# Mutating a minibinder against a Micromonosporaceae regulatory protein

The target is a regulatory protein from Micromonosporaceae, possibly a single domain of it.

Target sequence: MKIYVDTAGKQLTASKDPEPKNDQHGKQRNEKDTGRPLWSTQVFVMDETGGEVIAVTTAGEKPSVRQGQLVQPVQLEAVPWSMEQNGKARSGVSFRAAEIKAVEVRTAK

Starting binder: GLSPAQRRRILRDARAGKDAVARYLLGEERVRRIRSVRLRLREVDGYAHVDKVVTPPNSVLRLRAVTPIADQ

A model of the two together, with the target as the first chain:
């Protein structure tokens, strides 16, 4: 089962340039099944009610987006995870997409 | 289509996944304030889509759970 995030009606902006998604030792992680390198792009998601910052993981080429650009993740997925460390439960959510595209700015007029 | 047992499993798993995401994004206190959550299952092109029917919307991020019917 996959959980997709619906971004319709929201403005998404790259908060930082894309960065390699590294392990604890500073080595870039690879996608398990393909060996493709992982990238992390911090994205600010906003609408009239507020905003949230999420880190979106992609695999393959470095996303062709830059800090401050409007962006659109393709097939944005929320992946819940959980682990136990020293008898203490930890949980969170990772975000991943097939790719992240820059949104072309157009004059509506 | 889906049997009643298959529908119950899909809805249960979708609720669990969405609840995990909601707790992460909103925190336990905001999630506890959600009084009524109705899940809607739709069958589209061999996939089961489970949408959250909530009025009014409470999050910047809206969630859809999707699973292949063939895997059920």
């Amino acid at each position: 089962m996959k959980i997709y995030v619906d971004t319709a009606g929201k403005q998404l902006t790259a908060s930082k340039d894309p960065e390699p998604k590294n392990d604890q030792h500073g080595k870039q992680r690879n996608e398990k099944d393909t060996g493709r390198p992982l990238w992390s792009t911090q994205v600010f998601v906003m609408d009239e009610t507020g905003g949230e910052v999420i880190a979106v993981t992609t695999a393959g080429e470095k996303p062709s987006v830059r800090q401050g650009q409007l962006v659109q993740p393709v097939q944005l997925e929320a992946v819940p995870w959980s682990m136990e460390q020293n008898g203490k439960a930890r949980s969170g959510v990772s975000f991943r997409a097939a790719e992240i595209k820059a949104v072309e700015v157009r004059t509506a007029k | 289509g889906l049997s009643p047992a298959q529908r119950r499993r899909i809805l249960r798993d979708a609720r669990a996944g969405k609840d995990a995401v909601a707790r992460y994004l909103l925190g336990e206190e905001r999630v506890r304030r959600i009084r009524s959550v109705r899940l809607r299952l739709r069958e589209v092109d061999g996939y089961a889509h489970v949408d959250k029917v909530v009025t009014p919307p409470n999050s910047v991020l809206r969630l859809r759970a999707v699973t292949p019917i063939a895997d059920q």

Every complex here is a computed model and every binding outcome a prediction, not a measurement.

## Round 1: R64→V

Binder R64, in strand 3, forms a backbone hydrogen bond with target Y4. Would valine make the binder hold more firmly?

Prediction: Yes, more firmly. This variant becomes the incumbent, the design that later mutations build on.

V64 keeps the same bond, so the contacts do not explain the gain. Valine's preference for strands may contribute.

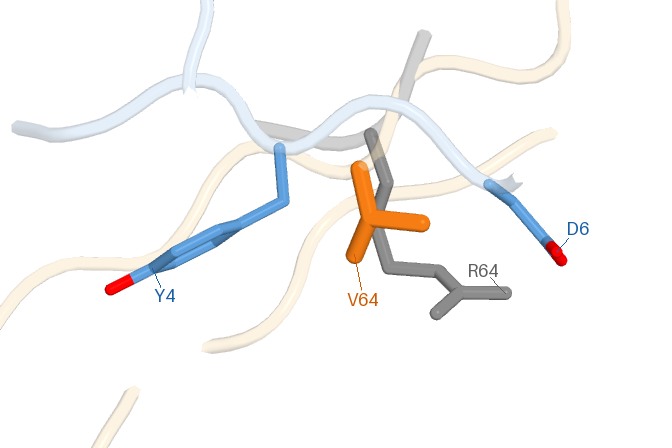
R64→V near target Y4 and D6, with the old side chain gray, the new one orange and target residues blue. These views use one predicted model apiece and draw its polar contacts as dashes; the discussion ignores those that don't recur across predictions.

## Round 2: I10→L/A14→V/A20→R/L61→V

In binder helix 1, I10 grazes target M1, A14 rests against it, and A20 meets target P80. In strand 3, L61 contacts target V5. Does this combination bind better?

Prediction: No, far worse.

The model finds no reliable placement for the binder. Larger residues may crowd the two alanine sites, but no single mutation can be blamed.

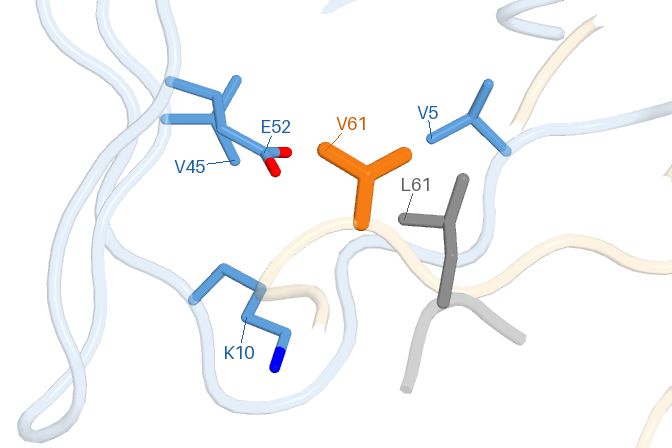
L61→V near target V5, K10, V45 and E52.

## Round 3: V66→F

Binder V66, in strand 3, pairs with the backbone of target K2 and leans on target Y4. Claim: phenylalanine beats the incumbent. Agree or disagree?

Prediction: Disagree; it binds worse.

F66 keeps both interactions, but binder D13 loses touch with target M1. The aromatic ring may be too bulky for this site.

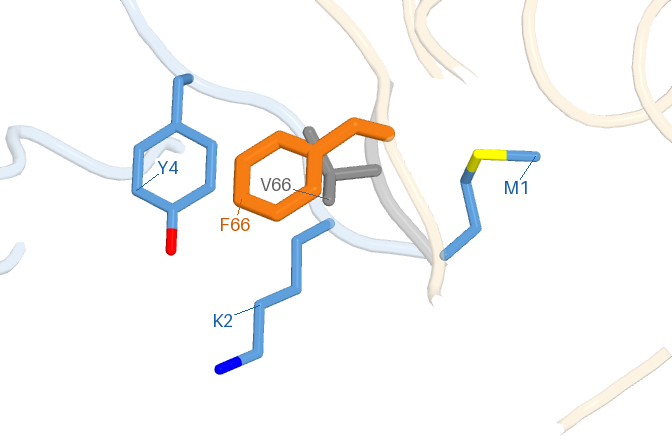
V66→F beside target M1, K2 and Y4.

## Round 4: V66→M

The same valine, beside target K2 and Y4, becomes a long, flexible methionine. Keep, cut or indifferent?

Prediction: Cut; binding worsens.

The local contacts survive and binder L61 reaches target E52, but helix 1 loses contacts with target M1, A78 and F95. Both substitutions suggest that compact, β-branched valine suits this strand better than a larger hydrophobic residue.

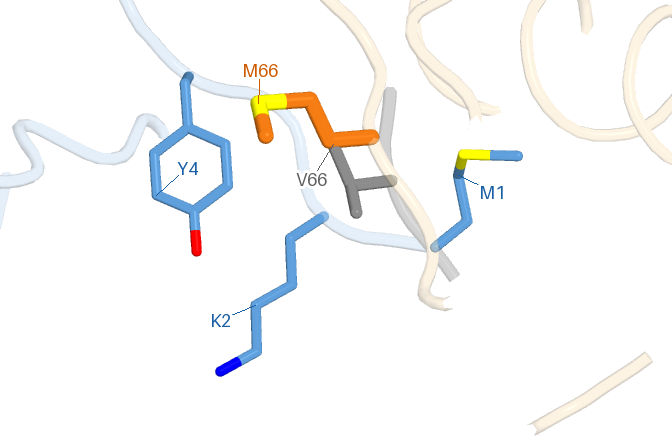
V66→M beside target M1, K2 and Y4.

## Round 5: K18→Q/V64→R

Binder K18, in helix 1, only brushes target I3. Position 64, backbone-bonded to target Y4, returns to arginine. Would this binder hold more firmly?

Prediction: Yes, far more firmly. It becomes the incumbent.

Q18 settles against target I3, and R64 keeps the backbone bond. Binder Y24 and S59 gain contacts with target F95 and D47, while L61 and L63 each shed one. Only K18→Q separates this design from the start, so it earns the credit. Neutral glutamine probably tolerates a hydrophobic neighbor better than charged lysine does.

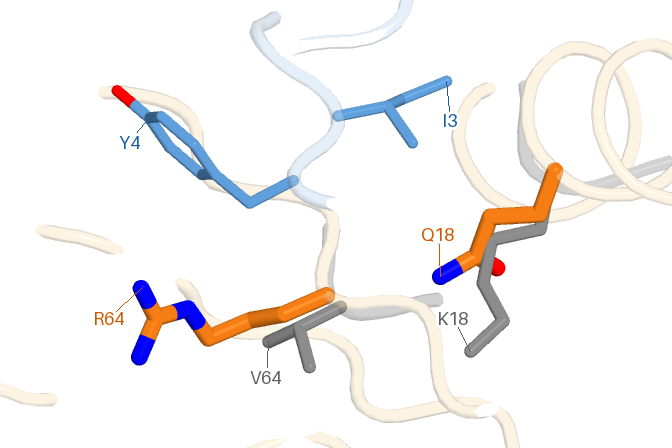
K18→Q and V64→R with target I3 and Y4.

## Round 6: G17→Q/V21→I/R30→Y/L61→E

In helix 1, binder V21 nestles among target I3, A78, P80 and V93, with G17 skimming that patch. Helix 2's R30 hydrogen-bonds to target T49, and binder L61 grazes target V5. Does this set improve binding?

Prediction: No, binding is far worse.

No dependable binding arrangement emerges. Crowding at position 21 and loss of the arginine's bond are both plausible causes.

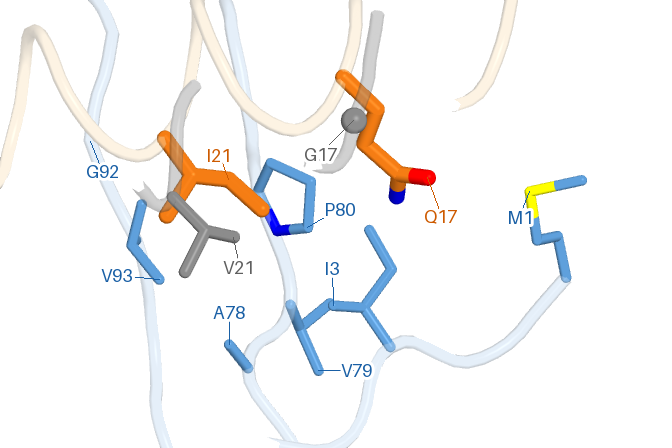
V21→I and G17→Q, laid onto the earlier design's pose, near target M1, I3, A78, P80 and V93.

## Round 7: G17→L/A20→Q/E28→P/P56→L

Binder G17 lightly touches target I3 and P80, as binder A20 does target P80 and V93. E28 in helix 2 and P56 in strand 2 make no lasting target contact. Claim: this variant outbinds the incumbent. Agree or disagree?

Prediction: Agree, it binds better. All four mutations carry forward.

L17 lies against target M1 and P80. Q20 also meets P80 and hydrogen-bonds to the backbone of target W81 and G92, while binder R30 gains contacts with target T49 and G50. P28 and L56 stay off the interface, so the helix 1 pair probably matters most, though neither is tested alone.

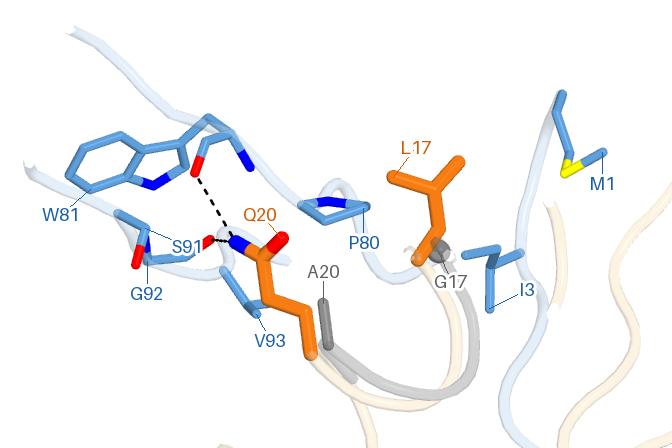
A20→Q and G17→L with target M1, P80, W81, G92 and their neighbors.

## Round 8: L25→Y/R33→A

Binder L25, in helix 1, sits against target V5 and F95. R33, in helix 2, bonds to the backbone of target T49. Keep, cut or indifferent?

Prediction: Cut; binding weakens.

Y25 makes only glancing contacts, and A33 makes no steady ones. Binder R30 gains a salt bridge to target E52 but loses contacts with target T49 and G50. A poorly fitting ring or the missing bond could be responsible.

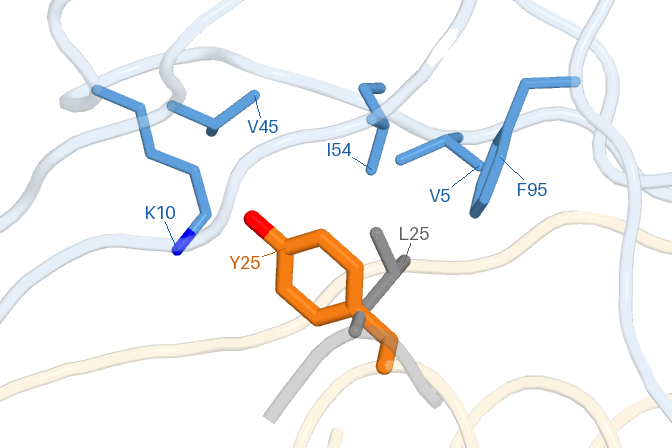
L25→Y among target V5, K10, V45, I54 and F95.

## Round 9: Q20→T/L26→R

Binder Q20 contacts target P80 and bonds to target W81 and G92. L26, in helix 1, just reaches target E52. Would these mutations give a firmer hold?

Prediction: No, a far weaker one.

The binder shifts. T20 loses the hydrogen bonds, R26 finds no steady partner, and binder R30 loses its bonds to target D47 and T49. Threonine is probably too short to stand in for glutamine, though R26 may share the blame.

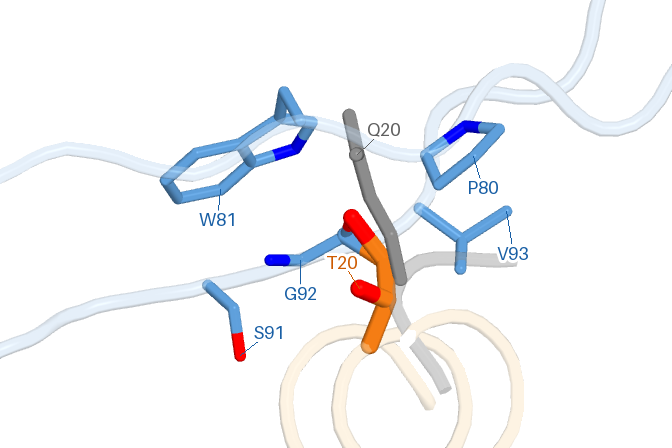
Q20→T near target P80, W81 and G92, with the old binder laid onto the new pose.

## Round 10: L17→Q/Q20→V/R30→Q/S59→Q

Binder L17 and Q20 both touch target P80. Binder R30 forms a salt bridge with target D47 and lies along target T49 to G51. S59, in strand 3, also bonds to D47. Does this variant bind better?

Prediction: No, worse.

Q17 and V20 merely skim the target, Q30 disengages, and Q59 bonds to target K10 and T49 instead. Those new bonds apparently cannot offset the lost packing, charge pairing and hydrogen bonds.

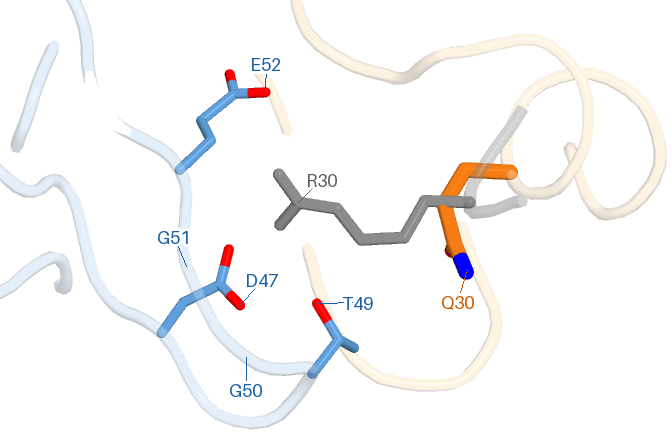
R30→Q beside target D47 and T49 to E52.

## Round 11: L17→W/L25→I

Binder L17 contacts target M1 and P80, and binder L25 contacts target V5 and F95. Claim: these hydrophobic swaps improve on the incumbent. Agree or disagree?

Prediction: Disagree; the variant binds worse.

Both positions keep their partners, but binder R30 loses target G50 and G51. The new shapes may nudge the helices, although the local contacts offer no explanation.

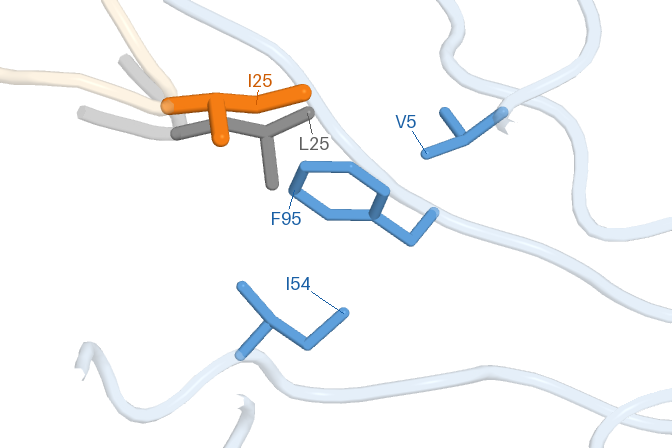
L25→I with target V5, I54 and F95.

## Round 12: A14→I/L26→A

Binder A14 rests on target M1, while binder L26 grazes target E52. Keep, cut or indifferent?

Prediction: Cut; binding worsens sharply.

The binder's placement becomes uncertain. As in round 2, position 14 may lack room for a branched residue, but shortening L26 could also unsettle the binder's fold.

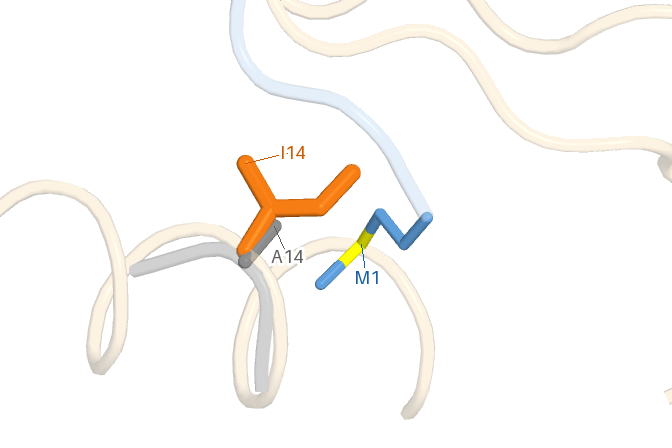
A14→I beside target M1.

## Round 13: Y24→F

Binder Y24, in helix 1, lies against target V93 and F95. Would the binder hold more firmly without this tyrosine's hydroxyl?

Prediction: No, about as firmly as before. The incumbent keeps Y24.

F24 makes the same contacts, suggesting that the ring does the work and the hydroxyl adds little.

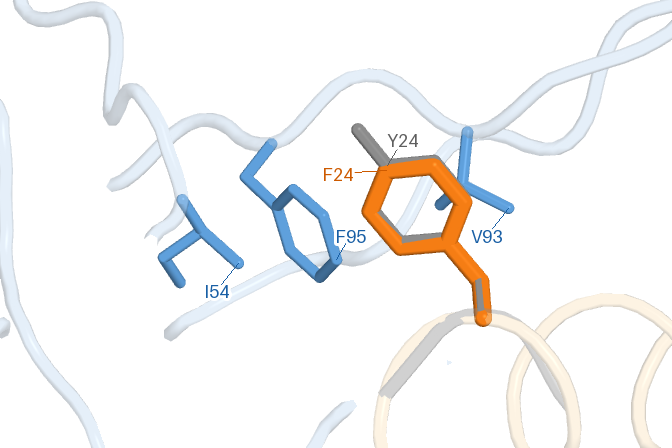
Y24→F with target I54, V93 and F95.

## Round 14: L17→I/L25→E

These binder leucines meet hydrophobic partners: target M1 and P80 for position 17, target V5 and F95 for position 25. Do the replacements bind better?

Prediction: No, far worse.

I17 trades target P80 for I3, and binder Q20 loses its bond to target W81. E25 still touches target F95 but sits near target E52. Repulsion between the glutamates probably adds to the cost of placing a charge on a hydrophobic patch.

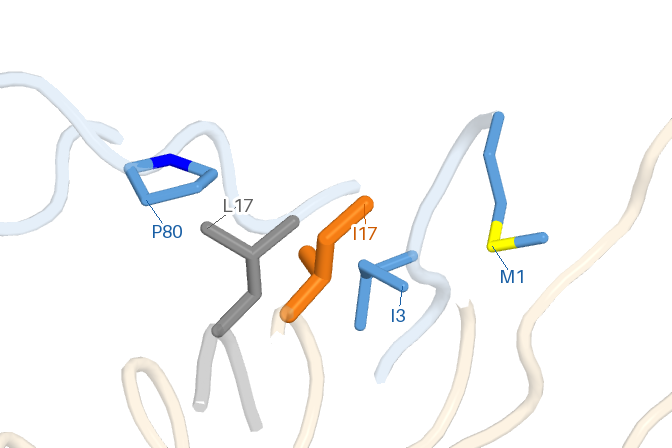
L17→I with target M1, I3 and P80.

## Round 15: D13→K/L17→E/S59→F/R62→A

In helix 1, D13 brushes target M1, and binder L17 spans target M1 and P80. In strand 3, S59 bonds to target D47, and R62 pairs with the backbone of target D6. Claim: this variant is the better binder. Agree or disagree?

Prediction: Disagree; it binds worse.

K13 gains target M1 as E17 loses it, and A62 retains arginine's contacts. F59 touches target K10 and D47 without serine's hydrogen bond. That loss and the charge at position 17 are plausible costs.

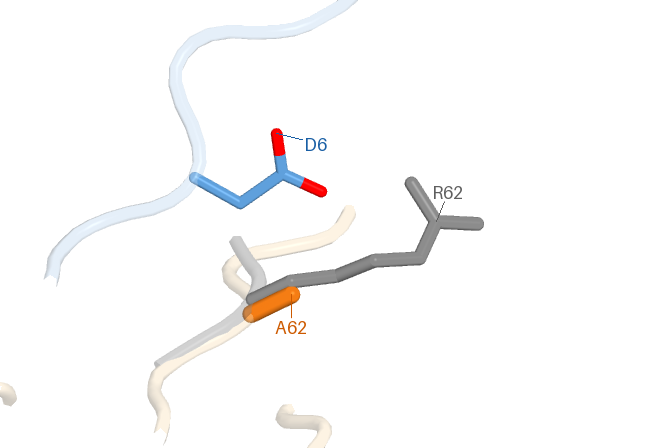
R62→A beside target D6.

## Round 16: A14→V/Q20→K/V21→F/L61→W

Binder A14 meets target M1, and Q20 bonds to target W81 and G92. Binder V21 sits among target I3, A78, P80 and V93, and L61 skims target K10. Would these replacements tighten the hold?

Prediction: No, it becomes far weaker.

The model cannot place this variant with confidence. Added bulk, especially at position 21, may keep helix 1 from seating.

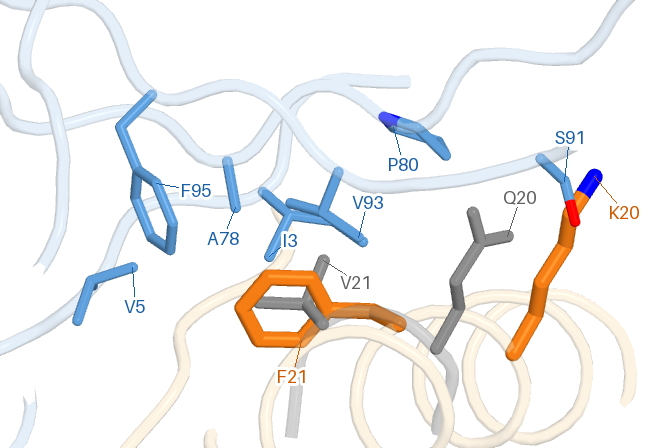
V21→F and Q20→K near target I3, A78, P80, S91 and V93.

## Round 17: Q18→R/L63→S

Binder Q18 contacts target I3, and L63, in strand 3, contacts target V5. Does this pair of mutations improve binding?

Prediction: No, binding is far worse.

The modeled complex is unreliable. Returning a positive charge to position 18 may undo round 5's gain, while serine removes a hydrophobic side chain. The two effects cannot be separated.

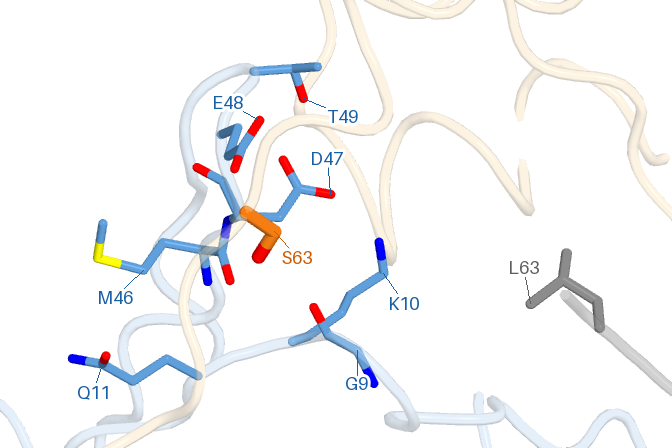
L63→S, laid onto the earlier design's pose, with target G9 to Q11 and M46 to T49.

## Round 18: V21→W/L26→M/G27→L/R30→S

Binder V21 occupies the patch around target P80, L26 and loop residue G27 graze target E52, and binder R30 bonds to target D47, T49 and G50. Keep, cut or indifferent?

Prediction: Cut; binding worsens greatly.

No trustworthy arrangement is found. Tryptophan may overfill valine's site, and serine lacks arginine's charge and reach.

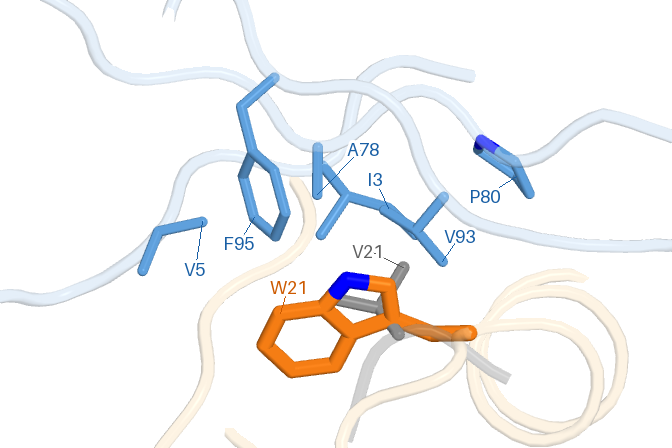
V21→W among target I3, V5, A78, P80, V93 and F95.

## The final design: G17→L/K18→Q/A20→Q/E28→P/P56→L

The round 7 incumbent is the best overall. Its interface is confidently modeled, and it is predicted to bind far better than the start.

Final binder: GLSPAQRRRILRDARALQDQVARYLLGPERVRRIRSVRLRLREVDGYAHVDKVVTLPNSVLRLRAVTPIADQ

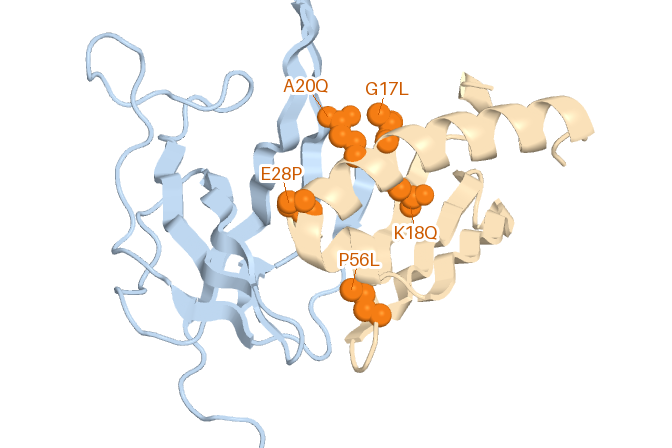
The final complex, with the target pale blue, the binder pale orange and side chains that differ from the start as orange spheres.

## What this target wants from a binder

The predictions favor a helix 1 fitted closely to the target's hydrophobic surface. That means small A14, compact V21, leucines at 17 and 25, and an aromatic ring at 24. They also favor two neutral glutamines: Q18 against target I3, and Q20 reaching the backbone of target W81 and G92.

Binder strand 3 pairs with the backbone of target K2, Y4 and D6, with valine preferred at 66 and hydrophobic L63 against target V5. The target's D47 to G51 stretch takes polar partners, supplied by binder R30, R33 and S59.

The predictions disfavor extra bulk at binder positions 14, 21 and 66, positive charge at 18, negative charge at 17 or 25, and loss of R30. Positions 18, 24 and 66 have support from single mutations, while the other preferences are inferred from combinations and are less certain.